# Side-chain swaps in a minibinder against a Floricoccus Nudix hydrolase

The site on this Nudix hydrolase domain-containing protein from Floricoccus posed a problem of mixed chemistry. Tryptophan and proline rings lay among charged side chains and backbone polar groups, much of it on loops, so a helical binder had to cover greasy surface without stranding polar atoms. Every structure and binding effect described here came from computer prediction, and none was measured.

Target sequence: MSRAQLVSFTNMCMIYDDQGKVLVQKRTKKDWPGLTLPGGHVEENETFYDAVIREVYEETGLTIENPELCGTMQYLPGDGVSQISFLYKTKDFSGQLMSSEEGRVFWIDKTEIFEHPCSSGLKEIMEVINNDQITEFYYKKVGDDWIMDLY

Starting binder, 69 residues: SRRERINEMLEEMAEELVDVEEEDDPDEAIDLFESMYEEVKEETGGSLSMYDFQKAFFPYYQKVRRLRR

Predicted starting complex, target first:
Amino acid sequence: MSRAQLVSFTNMCMIYDDQGKVLVQKRTKKDWPGLTLPGGHVEENETFYDAVIREVYEETGLTIENPELCGTMQYLPGDGVSQISFLYKTKDFSGQLMSSEEGRVFWIDKTEIFEHPCSSGLKEIMEVINNDQITEFYYKKVGDDWIMDLY
Amino acid sequence: SRRERINEMLEEMAEELVDVEEEDDPDEAIDLFESMYEEVKEETGGSLSMYDFQKAFFPYYQKVRRLRR
């Protein structure tokens, strides 16, 4: 019997500057409201590295360089598509900021993010990104509850 | 109990939020979400953070979204 699991590969990228600003996205898709990081699905025949560069460009108009892989989120909703999300950061960007069909993008003070509605798990995602000692976010539905563990 | 009242509020709020999200105005959904937070915050003594509200609310929201697929 195969031990293969069906998962979607996705990514998220924290783009930040020396002034403590982070680029966030306010999505137009009809789902959980609030701020999130740019990112999306890894396409077939695409490296994870290339995927995050492409998704950032498509959603923000920025060209990033040297995305640093900080860790992963393992998202296990039970009755939906499981995901492995690759979590990146970079301060190396160029180009003109442009919102996309997926939502408006804008810079925000890093310390203000969680005063706003945010995508579920964004705080834990940013813990992985901002702490070199943490590389995994385990986000699993168990019955009616959710486990949100960092490693 | 207060906890039971809060849980009932969250169930009703989840239905309402998904109804509004199915309309074509995402800014209305965010405004509604923020007002729900303020209402629950008031019911819990005024110290509830947005993060804690979201953590408590998310399972109710996901249940409604799943049932309406």

A script chose the swaps and made each mutant from the incumbent, the best design up to that point.

## 1. L17E/E22N

In the binder's first helix, L17 packed on target P33, while E22 grazed target K30. Predicted affinity diminished versus the starting design, which remained the incumbent. The mutant had no reliable docked position. A carboxylate may have been a poor cover for the proline ring, though the swaps were not tested separately.

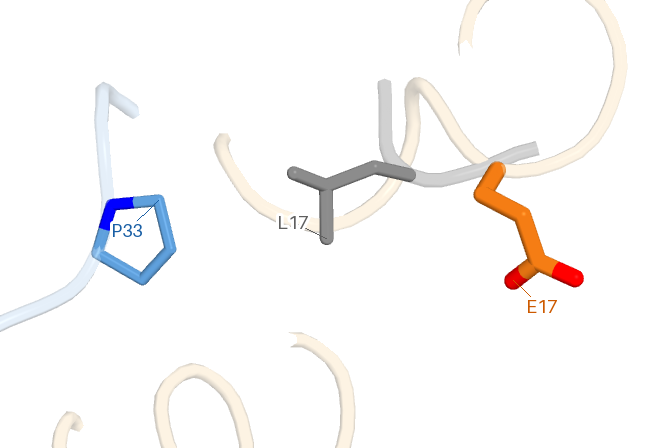
L17E near target P33, with the mutant overlaid on the earlier pose, the old side chain gray, the new one orange and target residues blue. Each close-up shows one of several predicted models, with close polar atoms joined by dashes; a bond that most other predictions lack is treated as absent in the text.

## 2. M50I/K55I

In the third helix, binder M50 lay against target H116 and P117, and K55 brushed target M148. Introduced into this binder, the pair was a predicted setback and was dropped. The complex was too uncertain to assign contacts. Branched isoleucines may have lacked the reach and flexibility of the original side chains.

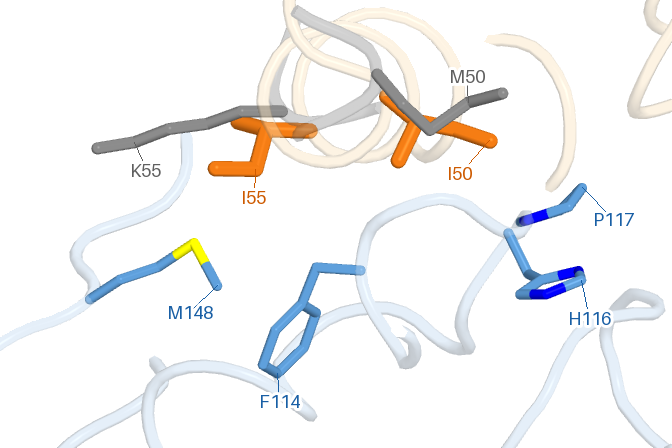
M50I/K55I with target F114, H116, P117 and M148.

## 3. F33I/D52E

Binder F33, in the second helix, packed on target W32, P33 and P117; binder D52 had no stable partner. Relative to the incumbent, the pair was predicted to favor complex formation, and both swaps were kept.

I33 still met both prolines but left W32, and E52 also lacked a partner. Binder E21 gained packing on target P33, R65 moved its backbone hydrogen bond from target K30 to D31, and Y61 lost its bond to the W32 backbone. A smaller hydrophobe may have seated better between the prolines, but neither swap could be credited alone.

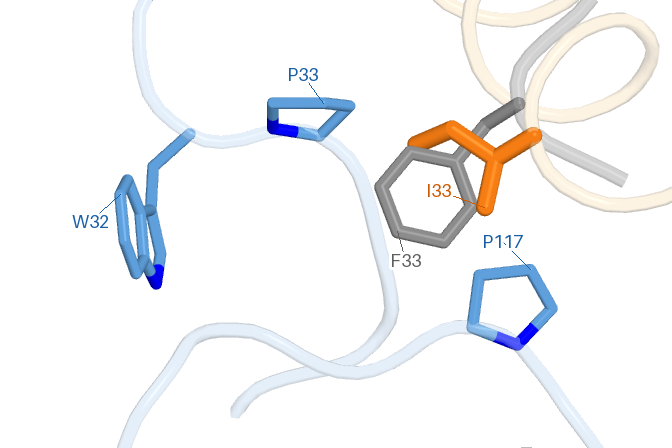
F33I with target W32, P33 and P117.

## 4. I30Q/I33F

Binder I30 packed on target K26, P33, G34 and P117, with binder I33 sharing the two prolines. The modeling suggested that this mutant loosened binding greatly, and it was discarded. No convincing pose emerged. Since the starting design had docked with F33, the polar glutamine in a largely nonpolar niche was the likelier culprit.

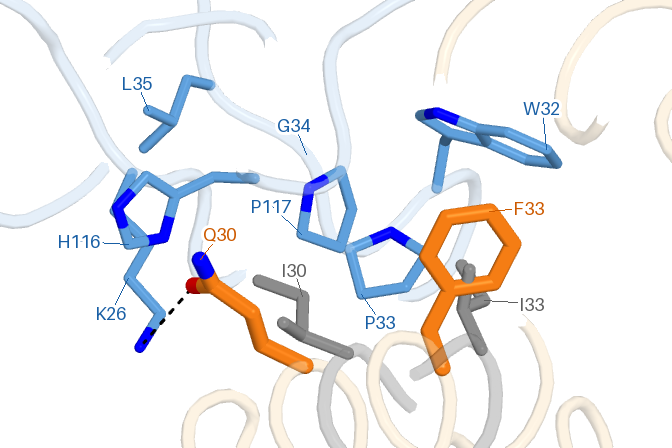
I30Q/I33F with surrounding target residues, including K26, P33, G34 and P117.

## 5. Y61F/R65E

Binder Y61 packed on target W32 and hydrogen-bonded to the backbone of target D31. Binder R65 bonded to that backbone too and formed a salt bridge with D31. The swaps probably made little difference to predicted binding, so the incumbent stood.

F61 stayed on W32, E65 hardly reached D31, and binder Q62 gained a hydrogen bond to target W146. The links to D31 seemed dispensable, or else the new bond compensated.

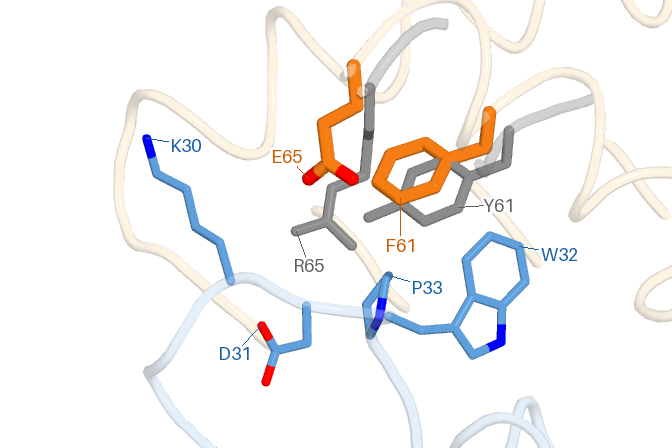
Y61F/R65E with target K30, D31, W32 and P33.

## 6. P26T/Y51K

Binder P26 rested on target T28, while Y51 packed on target K123 and hydrogen-bonded to E124. Predicted affinity fell far below the incumbent's, and the mutant was rejected. Its placement was unreliable. Lysine could in principle have paired with E124, but it removed a ring and put positive charge beside K123. The threonine may also have contributed.

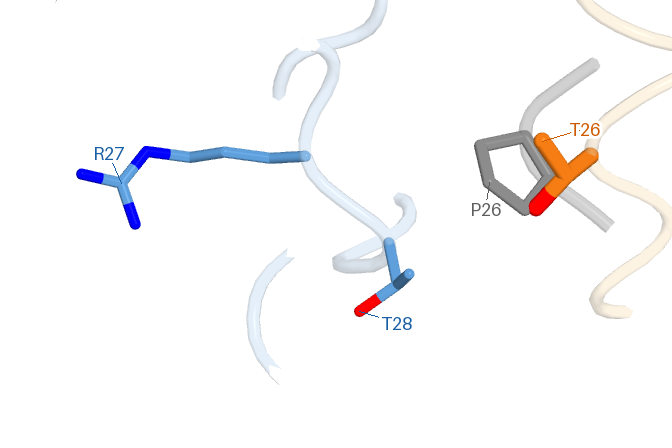
P26T near target R27 and T28, with the mutant overlaid on the earlier pose.

## 7. P26G

This swap removed only the binder proline that touched target T28 at the start of the second helix. It was a predicted improvement for binding and joined the incumbent.

G26 only skimmed target T28 and P33. Binder E21 lost its packing on P33, and binder D27 lost a salt bridge with target R104, so the contacts did not explain the gain. Glycine may have let the backbone settle more comfortably against the target loop.

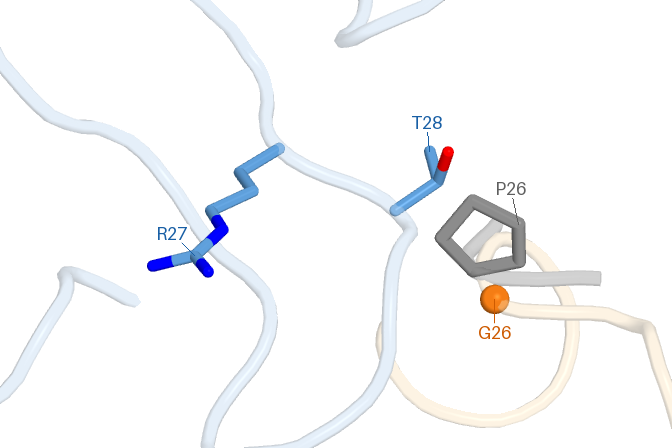
P26G with target R27 and T28.

## 8. D27H/Y61F

Binder D27 lightly touched target K26, and Y61 packed on target W32. Relative to the incumbent, the pair was expected to disfavor complex formation and was not kept.

H27 packed on target T28, F61 remained on W32, and binder L17 also reached W32. Y61F had been part of a neutral pair in mutant 5, which tentatively pointed to the loss of negative charge near K26.

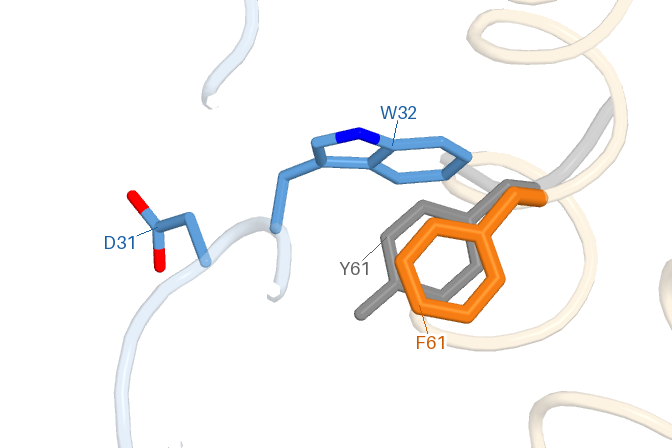
Y61F with target D31 and W32.

## 9. M50H/Y51D

Binder M50 lay along target E115, H116 and P117, while Y51 leaned on target K123 and hydrogen-bonded to E124. The modeling suggested much looser binding, leaving the incumbent in place. No trustworthy complex formed in the prediction. Aspartate would have put a short, like-charged group near E124, and histidine was more polar than methionine; either could have been responsible.

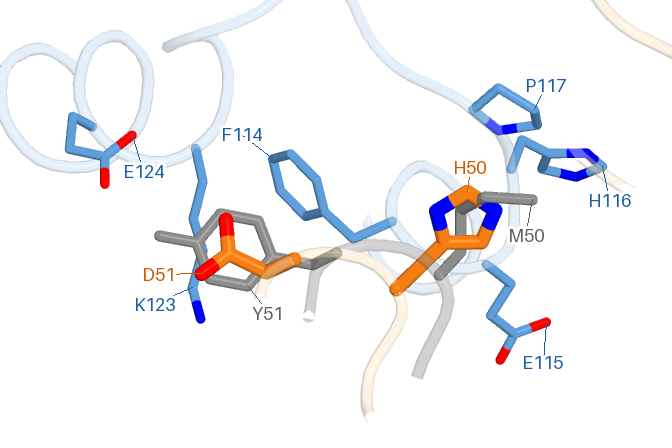
M50H/Y51D with target F114 to P117, K123 and E124.

## 10. I30V

Binder I30 filled the space among target K26, P33, G34 and P117. Trimming it by one carbon probably impaired binding, according to the prediction, so isoleucine stayed.

V30 kept the other partners but no longer reached G34, and binder M50 lost target E115. Together with mutant 4, this suggested that the niche needed enough bulk as well as nonpolar character.

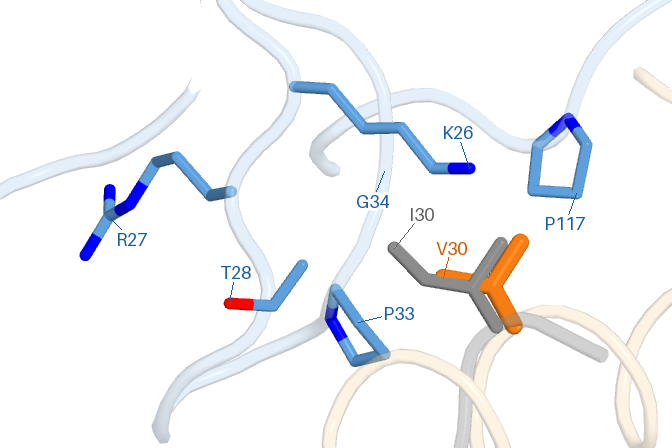
I30V with nearby target residues, including K26, P33, G34 and P117.

## 11. Q62M

Binder Q62, in the third helix, made only glancing contact with target W146. Predicted affinity improved over the incumbent's, and the swap was carried forward.

M62 packed on W146, and binder F58 gained contact with target Y139. A flexible, nonpolar thioether plausibly covered the indole ring better than an amide had.

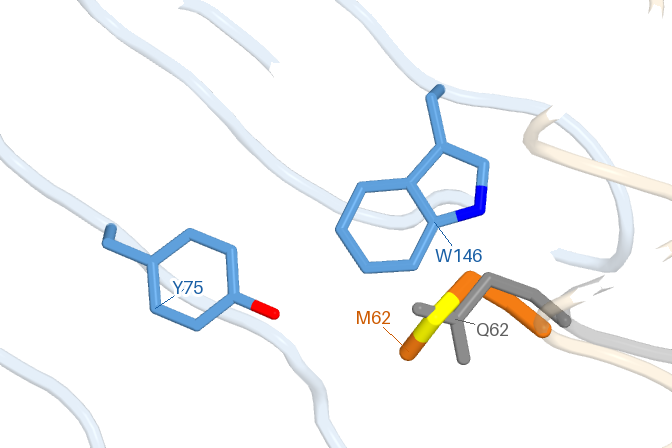
Q62M with target Y75 and W146.

## 12. K55G/M62R

Binder K55 now packed on target M148, and M62 on target W146. Introduced together, the swaps were a large predicted setback and were discarded. The binder could not be placed with confidence. Glycine removed a packing side chain and may have weakened the helix, while arginine brought charge to a hydrophobic contact. Their shares of the loss were unresolved.

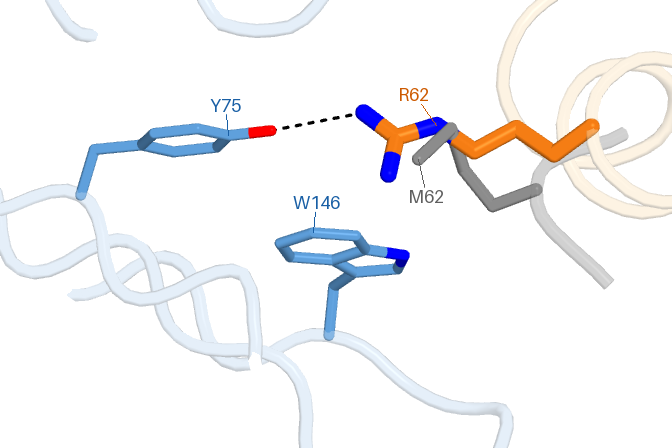
M62R with target Y75 and W146.

## 13. D25L/D27W

Binder D25, in the loop before the second helix, grazed target T28, and D27 grazed both K26 and T28. Relative to the incumbent, the pair was predicted to disfavor complex formation strongly and was dropped.

L25 found no lasting partner, while W27 packed on target K26 and T28. Binder I33 gained target P33, but I30 lost P117. The bulky ring may have displaced the helix, or the two lost acids may have mattered beside this basic patch.

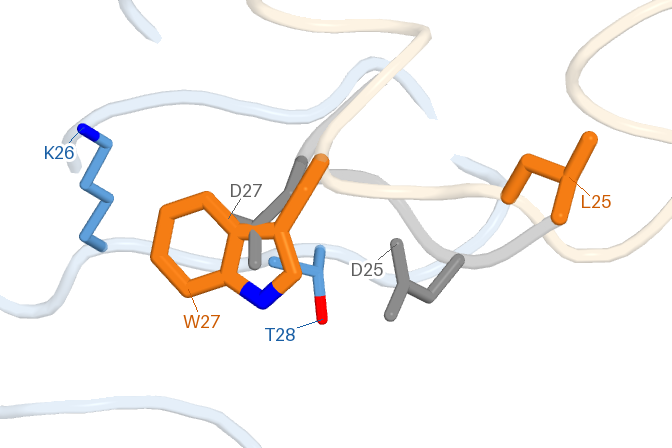
D25L/D27W with target K26 and T28.

## 14. E28R/F57L

Binder E28 had no consistent target contact, and F57 packed on target W32. The modeled complex suggested tighter binding, and this mutant became the incumbent.

R28 likewise had no steady partner, and L57 stayed on W32. Binder L17 gained packing on W32, and binder K63 formed a salt bridge with target D144. Leucine may have left room for neighbors to close around the tryptophan, although an indirect effect of the charge reversal could not be excluded.

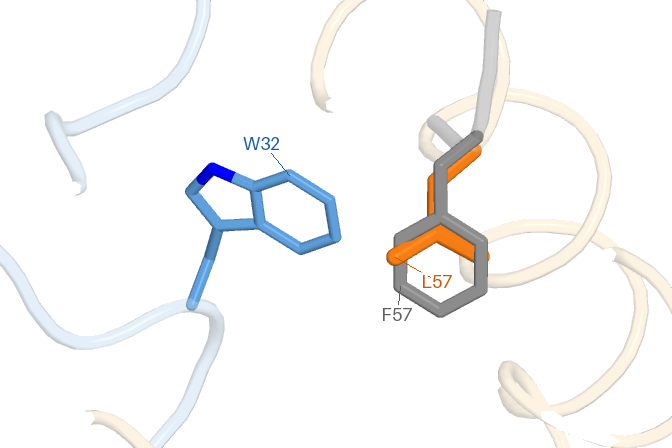
F57L with target W32.

## 15. D27E

In the incumbent, binder D27 formed a salt bridge with target K26. Lengthening it probably made no real difference to predicted binding, and aspartate was retained.

E27 preserved the bridge and added packing on target T28. Charge seemed to matter more than length here, consistent with the poorer mutants carrying histidine or tryptophan at this position.

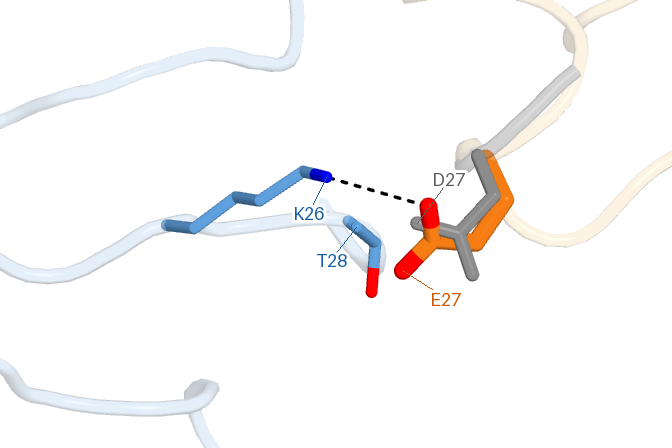
D27E with target K26 and T28.

## 16. R2Q

Binder R2, at the start of the first helix, had no regular contact with the target. Predicted affinity stayed about level with the incumbent's, and the swap was not adopted.

Q2 was equally detached, which likely explained the indifference. A salt bridge appeared between binder R69 and target D79 without evident benefit.

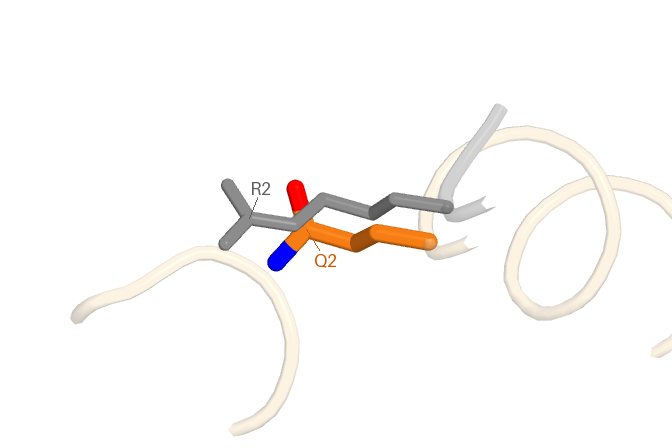
R2Q, with no target residue close enough to be drawn.

## 17. Q54F

Binder Q54 packed on target W32 and P117 and hydrogen-bonded to the backbone of target C118. Phenylalanine here was a major predicted setback for binding and was rejected.

F54 packed on all three residues but could not make the hydrogen bond. Binder M50 gained target E115 and H116, and Y51 gained F114, while I30 lost G34. The added packing apparently could not repay covering a backbone polar group without a partner, and the ring may also have shifted the binder.

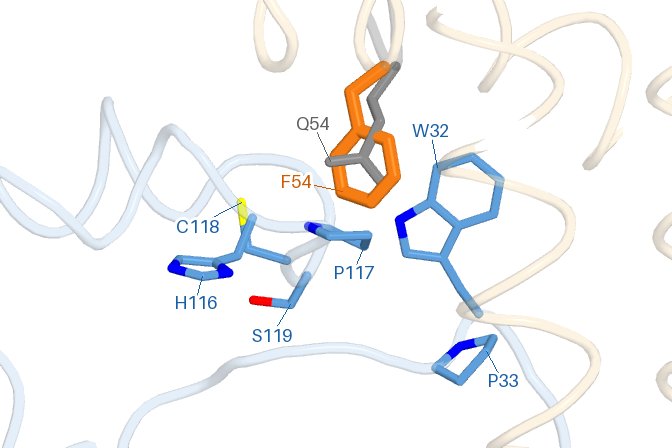
Q54F with nearby target residues, including W32, P117 and C118.

## The best design

Mutant 14 was the overall best, carrying P26G/E28R/F33I/D52E/F57L/Q62M. Its predicted binding was far better than the starting design's, and its interface was modeled with confidence.

Final binder: SRRERINEMLEEMAEELVDVEEEDDGDRAIDLIESMYEEVKEETGGSLSMYEFQKALFPYYMKVRRLRR

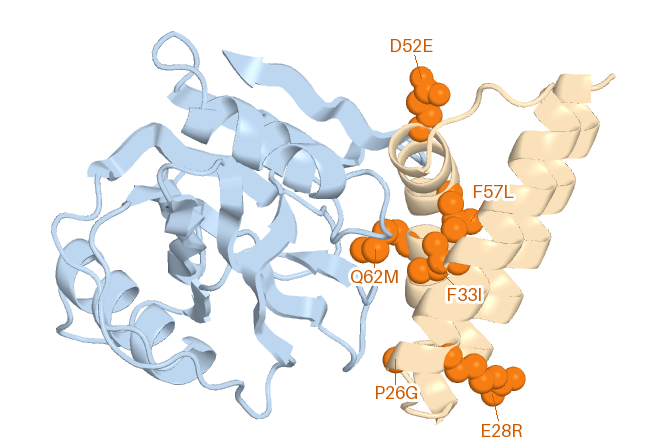
The final complex, with the target pale blue, the binder pale orange and side chains that differed from the start as orange spheres.

## What this target wanted

The predictions favored fitted hydrophobes around target W32, P33 and P117. Binder position 30 did best as isoleucine, while the smaller I33 and L57 each arrived in an improving pair. Binder F58, which was never varied, spanned target W32, Y139 and W146, and methionine at binder position 62 suited W146.

They also favored particular polar contacts: binder Q54 bonded to the target C118 backbone, and either acid at binder position 27 faced target K26. Glycine was preferred at binder position 26, where its backbone hydrogen-bonded to target T28 in the final model. Binder M50, Y51 and K55 looked worth keeping, on evidence from paired swaps only, whereas the R65 salt bridge appeared negotiable.

The changes to avoid, by these predictions, were shrinking binder I30, putting a ring in place of Q54 and, less certainly, removing the acid at 27 or placing polar or charged groups at 17, 30, 50 and 62 or charge at 51. Extra packing alone did not reliably improve predicted binding.